The target was superoxide dismutase.

Target sequence: MRAICVIGGDVSGIVEFVQDKPDHLMKVTGYLNNLPKGYHGIHIHEYGDVSNGCTSAGEHLNPFNKNHGGPMDAERHLGDLGNVYSKGKNCVTQVDIVDNMISLYGPHNILGRCLVVHAMKDDYGRGSNELSKITGNAGSRLGCGIIGVKHEPTVTF

Starting binder sequence: NTEAKLQFILKKMAQYAKELDQAYAEAAAKGKAGPEVMEKEIGYNPGYFMRDGNLILRLVMPVSGEVYEFELTEEEYLLLRKKNAEQQAQN

In silico complex, binder last:
């Protein structure tokens, strides 16, 4: 199955999610524009609700009530995809992530949820404040989009 | 040998997790929010990604500065994710 997210806001772009079968790896690929230089947290938030910009998307997708972590940590939110790095606003940022925690299938699938790109670096739950275990101190939401099923042309006869 | 390869990678993933904890603790002791970004880390995020059709695990050790890249099959990736999660849960 394929899903797609059109990112809008201060940051724009397109991110695709490809998972061939249930319980197989997810390939997350795409690009972002207008991202300031540095590391930026990137997470799946629970609600595909952009009625109040990216704020209406709610918190990180966390159906198992874990603390915030990095993508390689066992202790992480389901939506915790870590960071992307931007060379600066005038450069295109490539998104290239492989993950096996997020899924397009099952009761906690990411379809209809929101991908959010943040202003600051995700500290992987290792910061010295309480917010580190909740948000990773990634800060404000620069851009977001709803994750939907991607239209795939089918071969018909 | 696939088992020897995976055991070596698991050892390096444990080292990465430990050094990451250490780097943030050291930054906090200096009143900083986190470790400083090294020039060689720019454009080379640690983690799992695709490069030229190959699945890559890249580890950049935040304290020792060592860099490891491992080419993985999908089967190796899935097994590695499972074993690493079990390893972290025991610590």
């Amino acid at each position: 199955m394929r899903a797609i997210c059109v990112i809008g806001g201060d940051v724009s772009g397109i991110v695709e999610f490809v998972q061939d079968k249930p319980d197989h790896l997810m390939k997350v690929t795409g690009y972002l524009n207008n991202l300031p230089k540095g590391y930026h947290g990137i997470h799946i938030h629970e609600y595909g609700d952009v009625s109040n910009g990216c704020t209406s998307a709610g918190e990180h997708l966390n159906p198992f009530n874990k603390n915030h972590g990095g993508p390689m940590d066992a202790e992480r939110h389901l939506g915790d995809l870590g960071n992307v790095y931007s060379k600066g606003k005038n450069c295109v940022t490539q998104v290239d992530i492989v993950d096996n925690m997020i899924s397009l299938y099952g009761p906690h699938n990411i379809l209809g949820r929101c991908l959010v790109v943040h202003a600051m670096k995700d500290d992987y739950g290792r910061g010295s404040n309480e917010l580190s275990k909740i948000t990773g101190n990634a800060g404000s939401r620069l851009g977001c989009g709803i994750i939907g099923v991607k239209h795939e042309p089918t071969v018909t006869f | 040998n696939t088992e020897a390869k995976l055991q070596f990678i698991l050892k390096k993933m444990a080292q990465y997790a430990k050094e990451l904890d250490q780097a943030y603790a050291e930054a906090a002791a200096k009143g900083k929010a986190g470790p400083e970004v090294m020039e060689k880390e720019i454009g080379y995020n640690p983690g799992y990604f695709m490069r030229d059709g190959n699945l890559i695990l890249r580890l950049v050790m935040p304290v020792s500065g060592e860099v490891y890249e491992f080419e993985l099959t999908e089967e190796e990736y899935l097994l590695l994710r499972k074993k690493n999660a079990e390893q972290q849960a025991q610590n």

All structures and binding outcomes described here were computed, and none was measured.

## Step 1: Y16V and E41W

The starting binder, the first template, received Y to V at position 16 and E to W at position 41. Y16 had rested on target M72, and E41 had made a backbone hydrogen bond to target Y39. Predicted affinity was far lower than the template's. The variant could not be placed reliably on the target, and neither substitution could be blamed alone. Both were dropped.

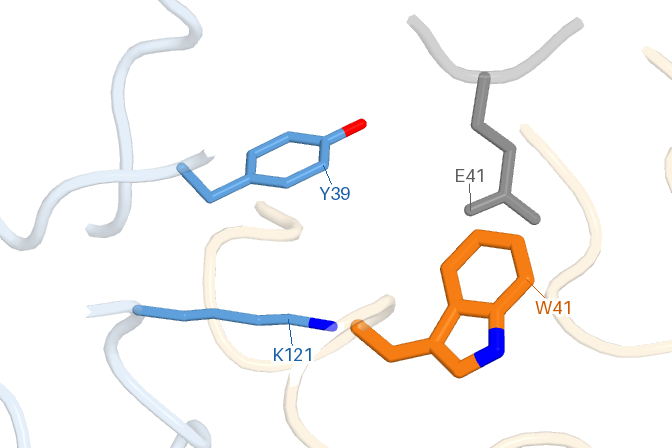
E41W overlaid on the template's pose, with the old side chain gray, the new one orange, and target Y39 and K121 blue. Each close-up shows one of several predicted models, with close polar atoms joined by dashes; only those that persist from model to model count as bonds in the text.

## Step 2: V37F and F49L

V to F at position 37 and F to L at position 49 replaced residues that touched target Y39 and D96, respectively. The binder's modelled hold loosened, so the template stood. F37 found no stable partner, and L49 only grazed target V98. The binder shifted and lost its backbone hydrogen bonds to target D96 and V98, a likely source of the decline.

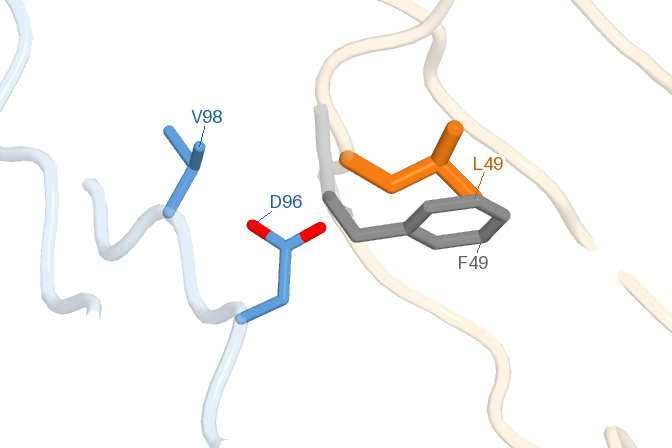
F49L beside target D96 and V98.

## Step 3: L20Y and Y77I

This step paired L to Y at position 20 with Y to I at position 77. L20 had lain against target Y124 and R126, while Y77 had touched target L25, V98 and N100 and hydrogen-bonded to the N100 backbone. The computed call was a large loss, and the pair was discarded. No dependable pose emerged, leaving crowding at 20 and lost reach at 77 as conjectures.

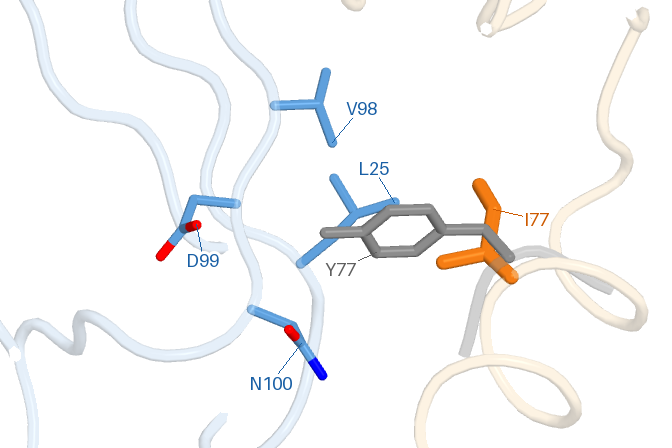
Y77I overlaid on the template's pose, with target L25, V98, D99 and N100.

## Step 4: E74K

E to K at position 74 reversed the charge of a second-helix residue that hydrogen-bonded to target H24 and touched L25. The predicted verdict was a large loss, and E74 stayed. The variant had no convincing placement, but lysine may have been unwelcome near the target's positively charged K27.

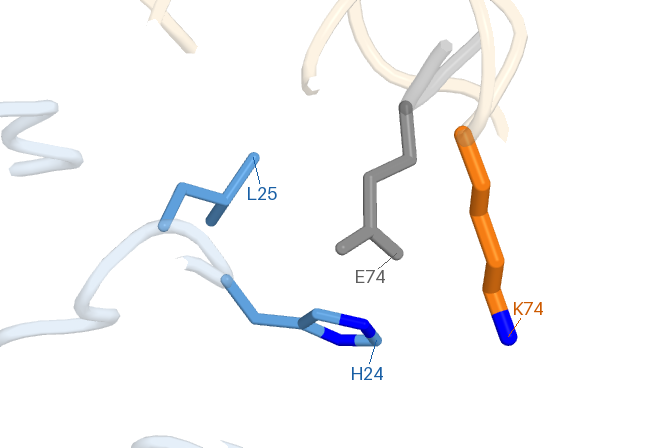
E74K beside target H24 and L25.

## Step 5: M50H

M to H at position 50 altered the binder's first strand, where methionine lay against target K27 and V98 and made a backbone hydrogen bond to D96. Against the template, the predicted outcome was a heavy loss, so M50 remained. H50 kept only the K27 contact. A shorter, more polar ring probably could not replace a flexible hydrophobic chain beside valine.

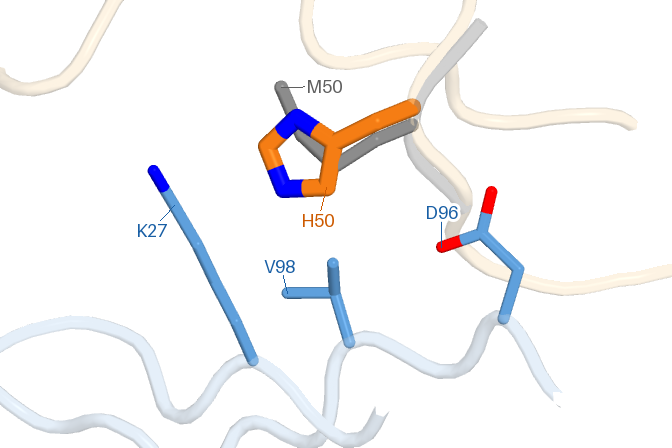
M50H with target K27, D96 and V98.

## Step 6: Y16I

Y to I at position 16 removed a first-helix ring that leaned on target M72. The variant was predicted to bind better and became the template. I16 made no lasting target contact. Binder Y44 gained a backbone hydrogen bond to target Y39, while some packing on target M72, V98 and Y124 disappeared. The contacts did not clearly explain the gain, though a smaller residue may have let the binder settle differently.

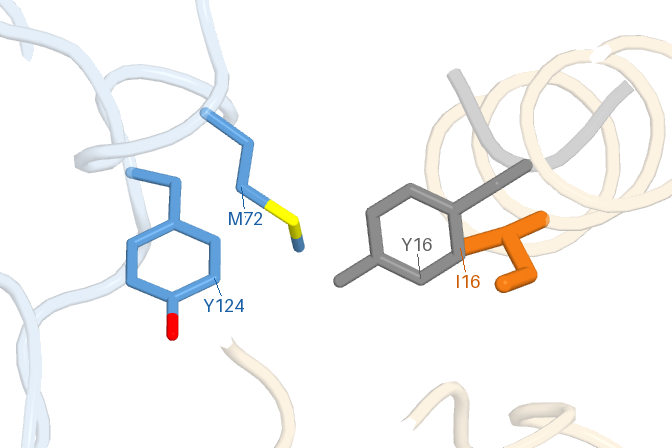
Y16I near target M72 and Y124.

## Step 7: R81M

Next came R to M at position 81, in the second helix. The arginine had formed a salt bridge with target D99 and hydrogen bonds to N100 and the P71 backbone, despite sitting near the target's like-charged R76. Computed affinity fell far below the template's, and the substitution was set aside. M81 simply rested on N100, suggesting that the lost polar bonds outweighed any relief from repulsion in this template.

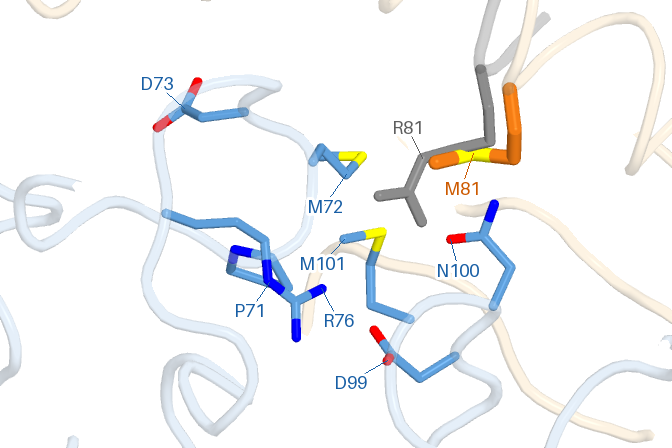
R81M among target P71, R76, D99 and N100.

## Step 8: Y44L and N45T

Two loop residues changed, Y to L at position 44 and N to T at position 45. Y44 had made a backbone hydrogen bond to target Y39, and N45 had bonded to the backbone of target N83. The predicted hold was essentially unchanged, and the template stood. L44 kept its backbone bond, which needed no aromatic ring. T45 traded a hydrogen bond for packing against target Y39, N83 and V84, apparently an even exchange.

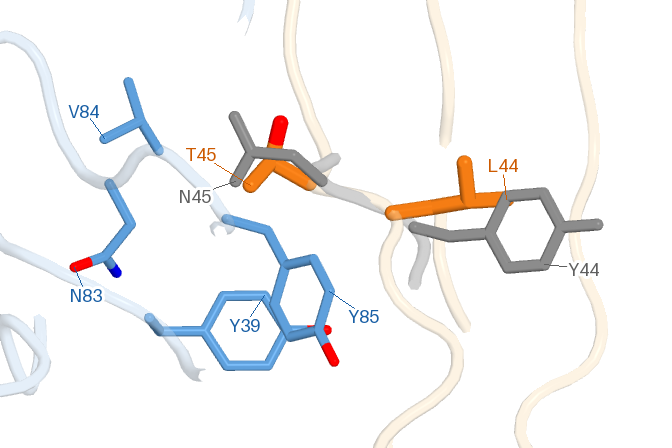
Y44L and N45T with target Y39, N83, V84 and Y85.

## Step 9: E41V

E to V at position 41 replaced a loop residue that now only brushed target Y39. The modelled call was a severe loss, so valine was rejected. No trustworthy pose was found. So faint a contact could hardly explain the result, but valine branches close to the backbone and may have disturbed the loop's shape.

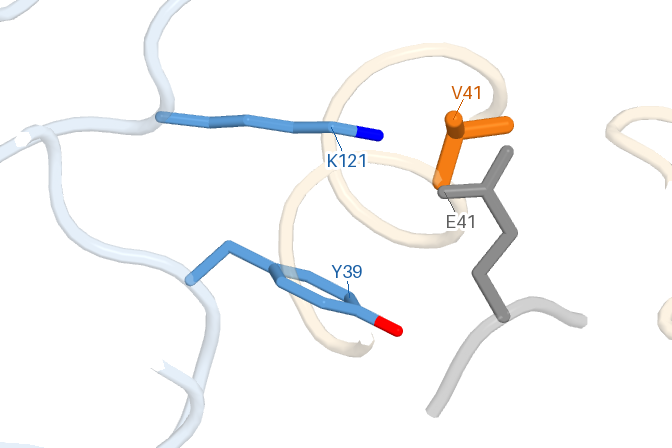
E41V overlaid on the template's pose, near target Y39 and K121.

## Step 10: Y44L and Y48A

Y to L at position 44 was combined with Y to A at position 48. Y44 had its backbone bond to target Y39, while Y48, in the first strand, touched target M72 and V98 and paired backbone to backbone with V98. The computed verdict was a gain, and both substitutions entered the template.

Both backbone bonds survived, and A48 still touched V98. Binder M13 and Y77 reached target M72 and binder L78 met target L25, although Y77 let go of target N100. Removing bulk may have allowed this repacking, but neither substitution was tested alone.

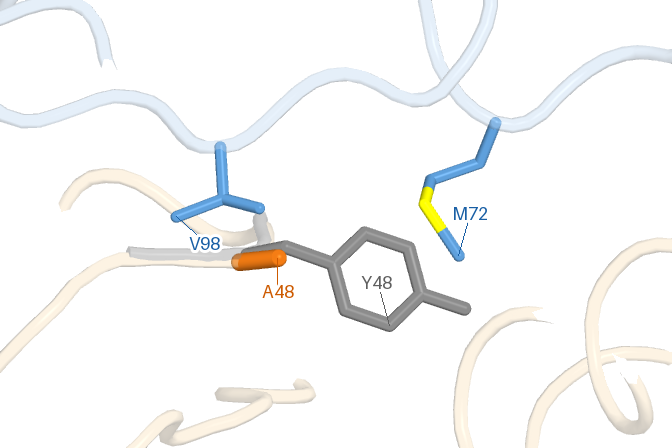
Y48A beside target M72 and V98.

## Step 11: I16Y and R81M

I to Y at position 16 accompanied R to M at position 81. I16 had no regular partner. R81 touched target M72, hydrogen-bonded to P71 and N100, and lay near R76, but no longer bridged to D99. Relative to the template, the predicted outcome was a gain, and both were carried forward.

Y16 and binder L59 regained target M72, M81 lay against M72 and N100, and binder L20 recovered target Y124. Each substitution ran against an earlier result, so context evidently mattered. Perhaps A48 left room for tyrosine, and an arginine without its salt bridge was cheaper to lose.

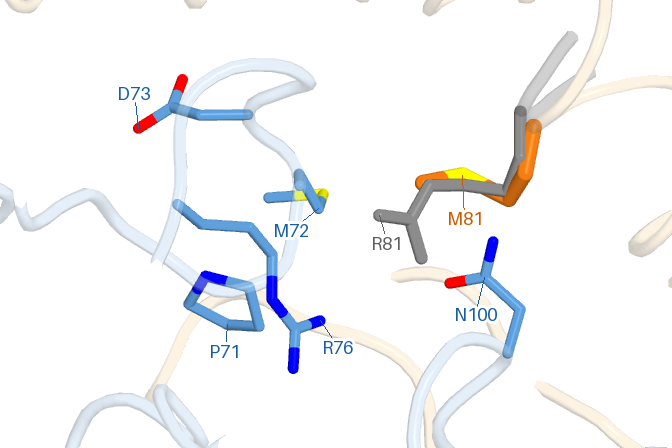
R81M with target P71, M72, R76 and N100.

## Step 12: E41H

E to H at position 41 replaced a glutamate that by now had no consistent target contact. The variant was expected to bind better and became the template. H41 made a backbone hydrogen bond to target Y39, binder I42 settled on target Y85, and binder E74 bonded to target H24. Histidine may have supported a loop shape that valine, and possibly tryptophan, did not.

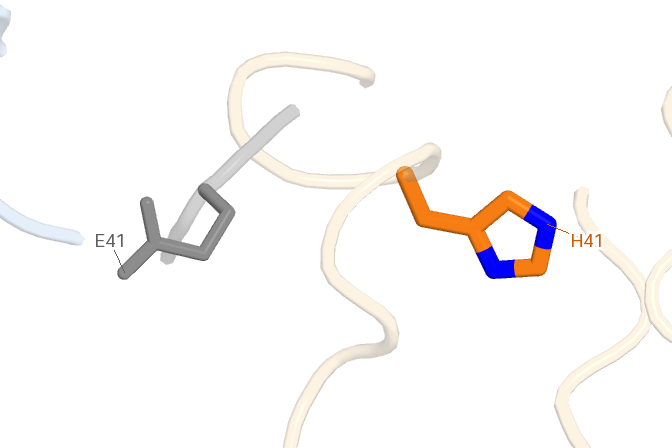
E41H, with the previous binder overlaid on the new pose and no target residue near enough to draw.

## Step 13: Y24R and M50W

Y to R at position 24 came with M to W at position 50. Y24 had covered target D123 and R126, and M50 had touched target K27 and V98 while bonding through the backbone to D96. Predicted affinity was lower, and neither was kept. R24 retained only R126, a like charge, and W50 kept the packing but lost the bond. Either could have outweighed the new contacts of binder P35 and L55.

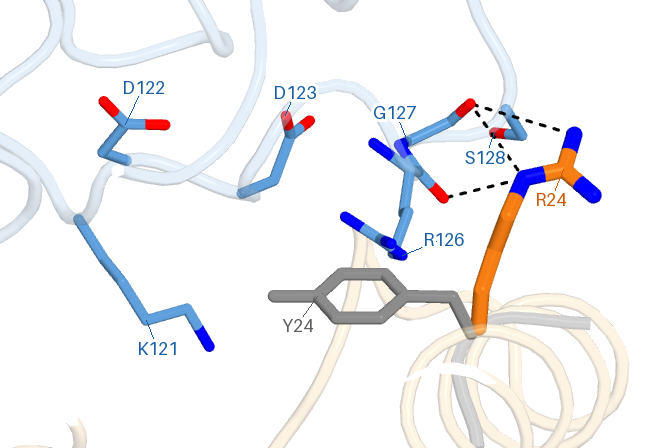
Y24R with target K121, D123, R126 and S128.

## Step 14: A28V

A to V at position 28 enlarged a first-helix residue that scarcely reached target S128. The modelled hold stayed about the same, and A28 was retained. V28 did pack against S128, but a small polar partner probably offered little hydrophobic surface to bury.

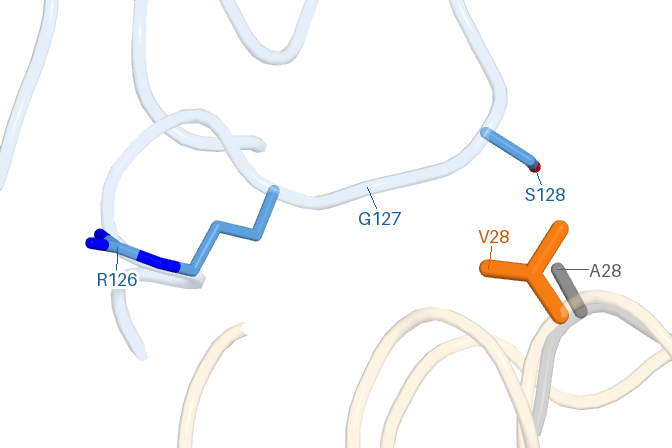
A28V beside target R126, G127 and S128.

## Step 15: P46M

P to M at position 46 replaced a loop proline in glancing contact with target M72 and Y124. The predicted call was a loss, and proline stayed. M46 found no firm contact, and binder H41 lost its backbone bond to target Y39. Proline's rigidity may have mattered more than its own contacts.

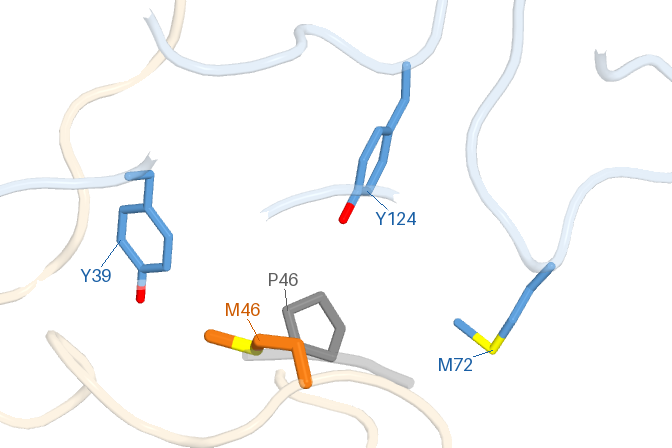
P46M near target Y39, M72 and Y124.

## Step 16: P46I and A48Q

P to I at position 46 was joined by A to Q at position 48. P46 had skimmed target M72 and Y124, and A48 had both touched and backbone-paired with target V98. The computed verdict was a large loss, and both were dropped. I46 reached M72 and Q48 kept the V98 contacts, but binder Y16, I42 and L44 lost their links to target M72, Y85 and Y39, respectively. A reshaped loop, renewed crowding near M72, or both could have been responsible.

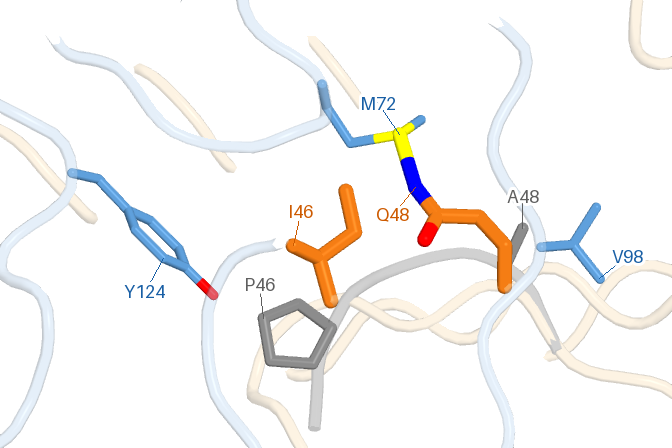
P46I and A48Q with target M72, V98 and Y124.

## Step 17: N45T

N to T at position 45, now alone, replaced the asparagine bonded to the backbone of target N83. Compared with the template, the predicted outcome was a wash, and N45 remained. T45 lay against target Y39 and V84, which may have offset the loss of that bond and of binder E74's bonds to target H24 and L25.

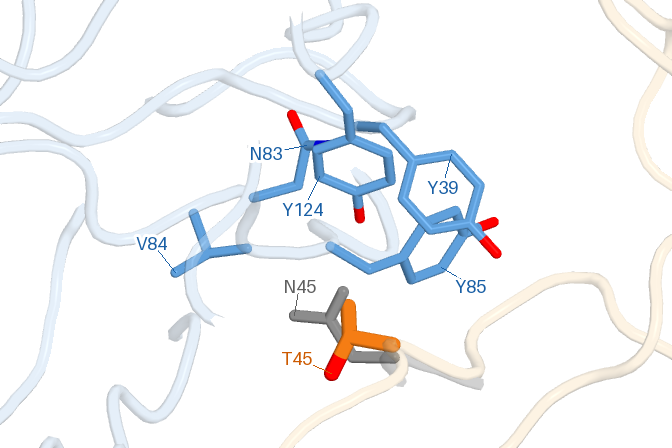
N45T with target Y39, N83 and V84.

## Step 18: Y24E and M81W

Y to E at position 24 was paired with M to W at position 81. Y24 had rested on target D123 and R126, and M81 on target M72 and N100. The variant was predicted to be less able to bind and was not adopted. E24 kept only R126, and binder L20 lost target Y124, although W81 added target P71 and M101. Both variants lacking Y24 lost the D123 contact, hinting that the ring mattered, but neither isolated it.

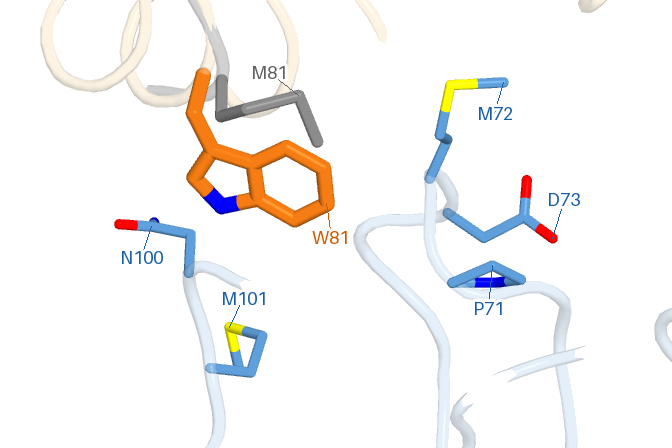
M81W among target P71, M72, N100 and M101.

## What the predictions favored

The best design was the template from step 12, predicted to bind far better than the start. It carried E41H, Y44L, Y48A and R81M, with position 16 back at tyrosine.

Final binder sequence: NTEAKLQFILKKMAQYAKELDQAYAEAAAKGKAGPEVMEKHIGLNPGAFMRDGNLILRLVMPVSGEVYEFELTEEEYLLLMKKNAEQQAQN

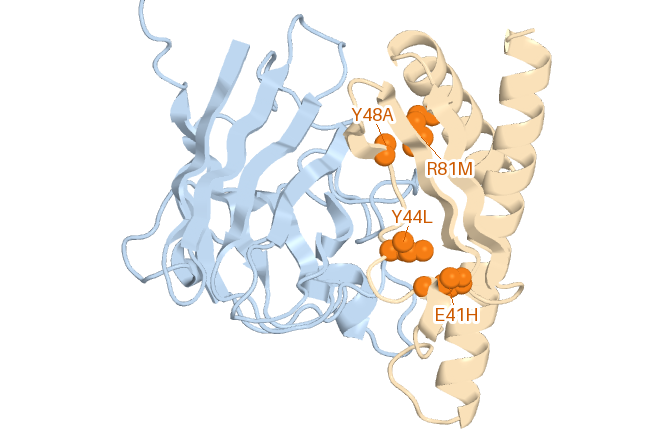
The final complex, with the target pale blue, the binder pale orange, and side chains that differ from the start as orange spheres.

The predictions favored a binder strand held by backbone bonds to target D96 and V98, with a small A48, an aromatic F49 and a flexible, hydrophobic M50. Around target M72 they favored nonpolar packing from binder Y16, L59 and M81. These choices were interdependent: with Y48 present, isoleucine did better at 16 and arginine at 81.

Beside target Y39, the preferred binder loop made backbone bonds through H41, G43 and L44, set I42 against target Y85, and kept proline at 46. Elsewhere, the binder's hydrophobic L20, acidic D21 and aromatic Y24 met target R126, and its acidic E74 met target H24 and K27.

The predictions disfavored lysine at 74, valine at 41, histidine at 50 and replacement of P46, along with paired substitutions that removed Y24, F49 or Y77. Extra packing at 28 or 45 brought no clear predicted benefit, and new contacts generally did not make up for lost backbone bonds.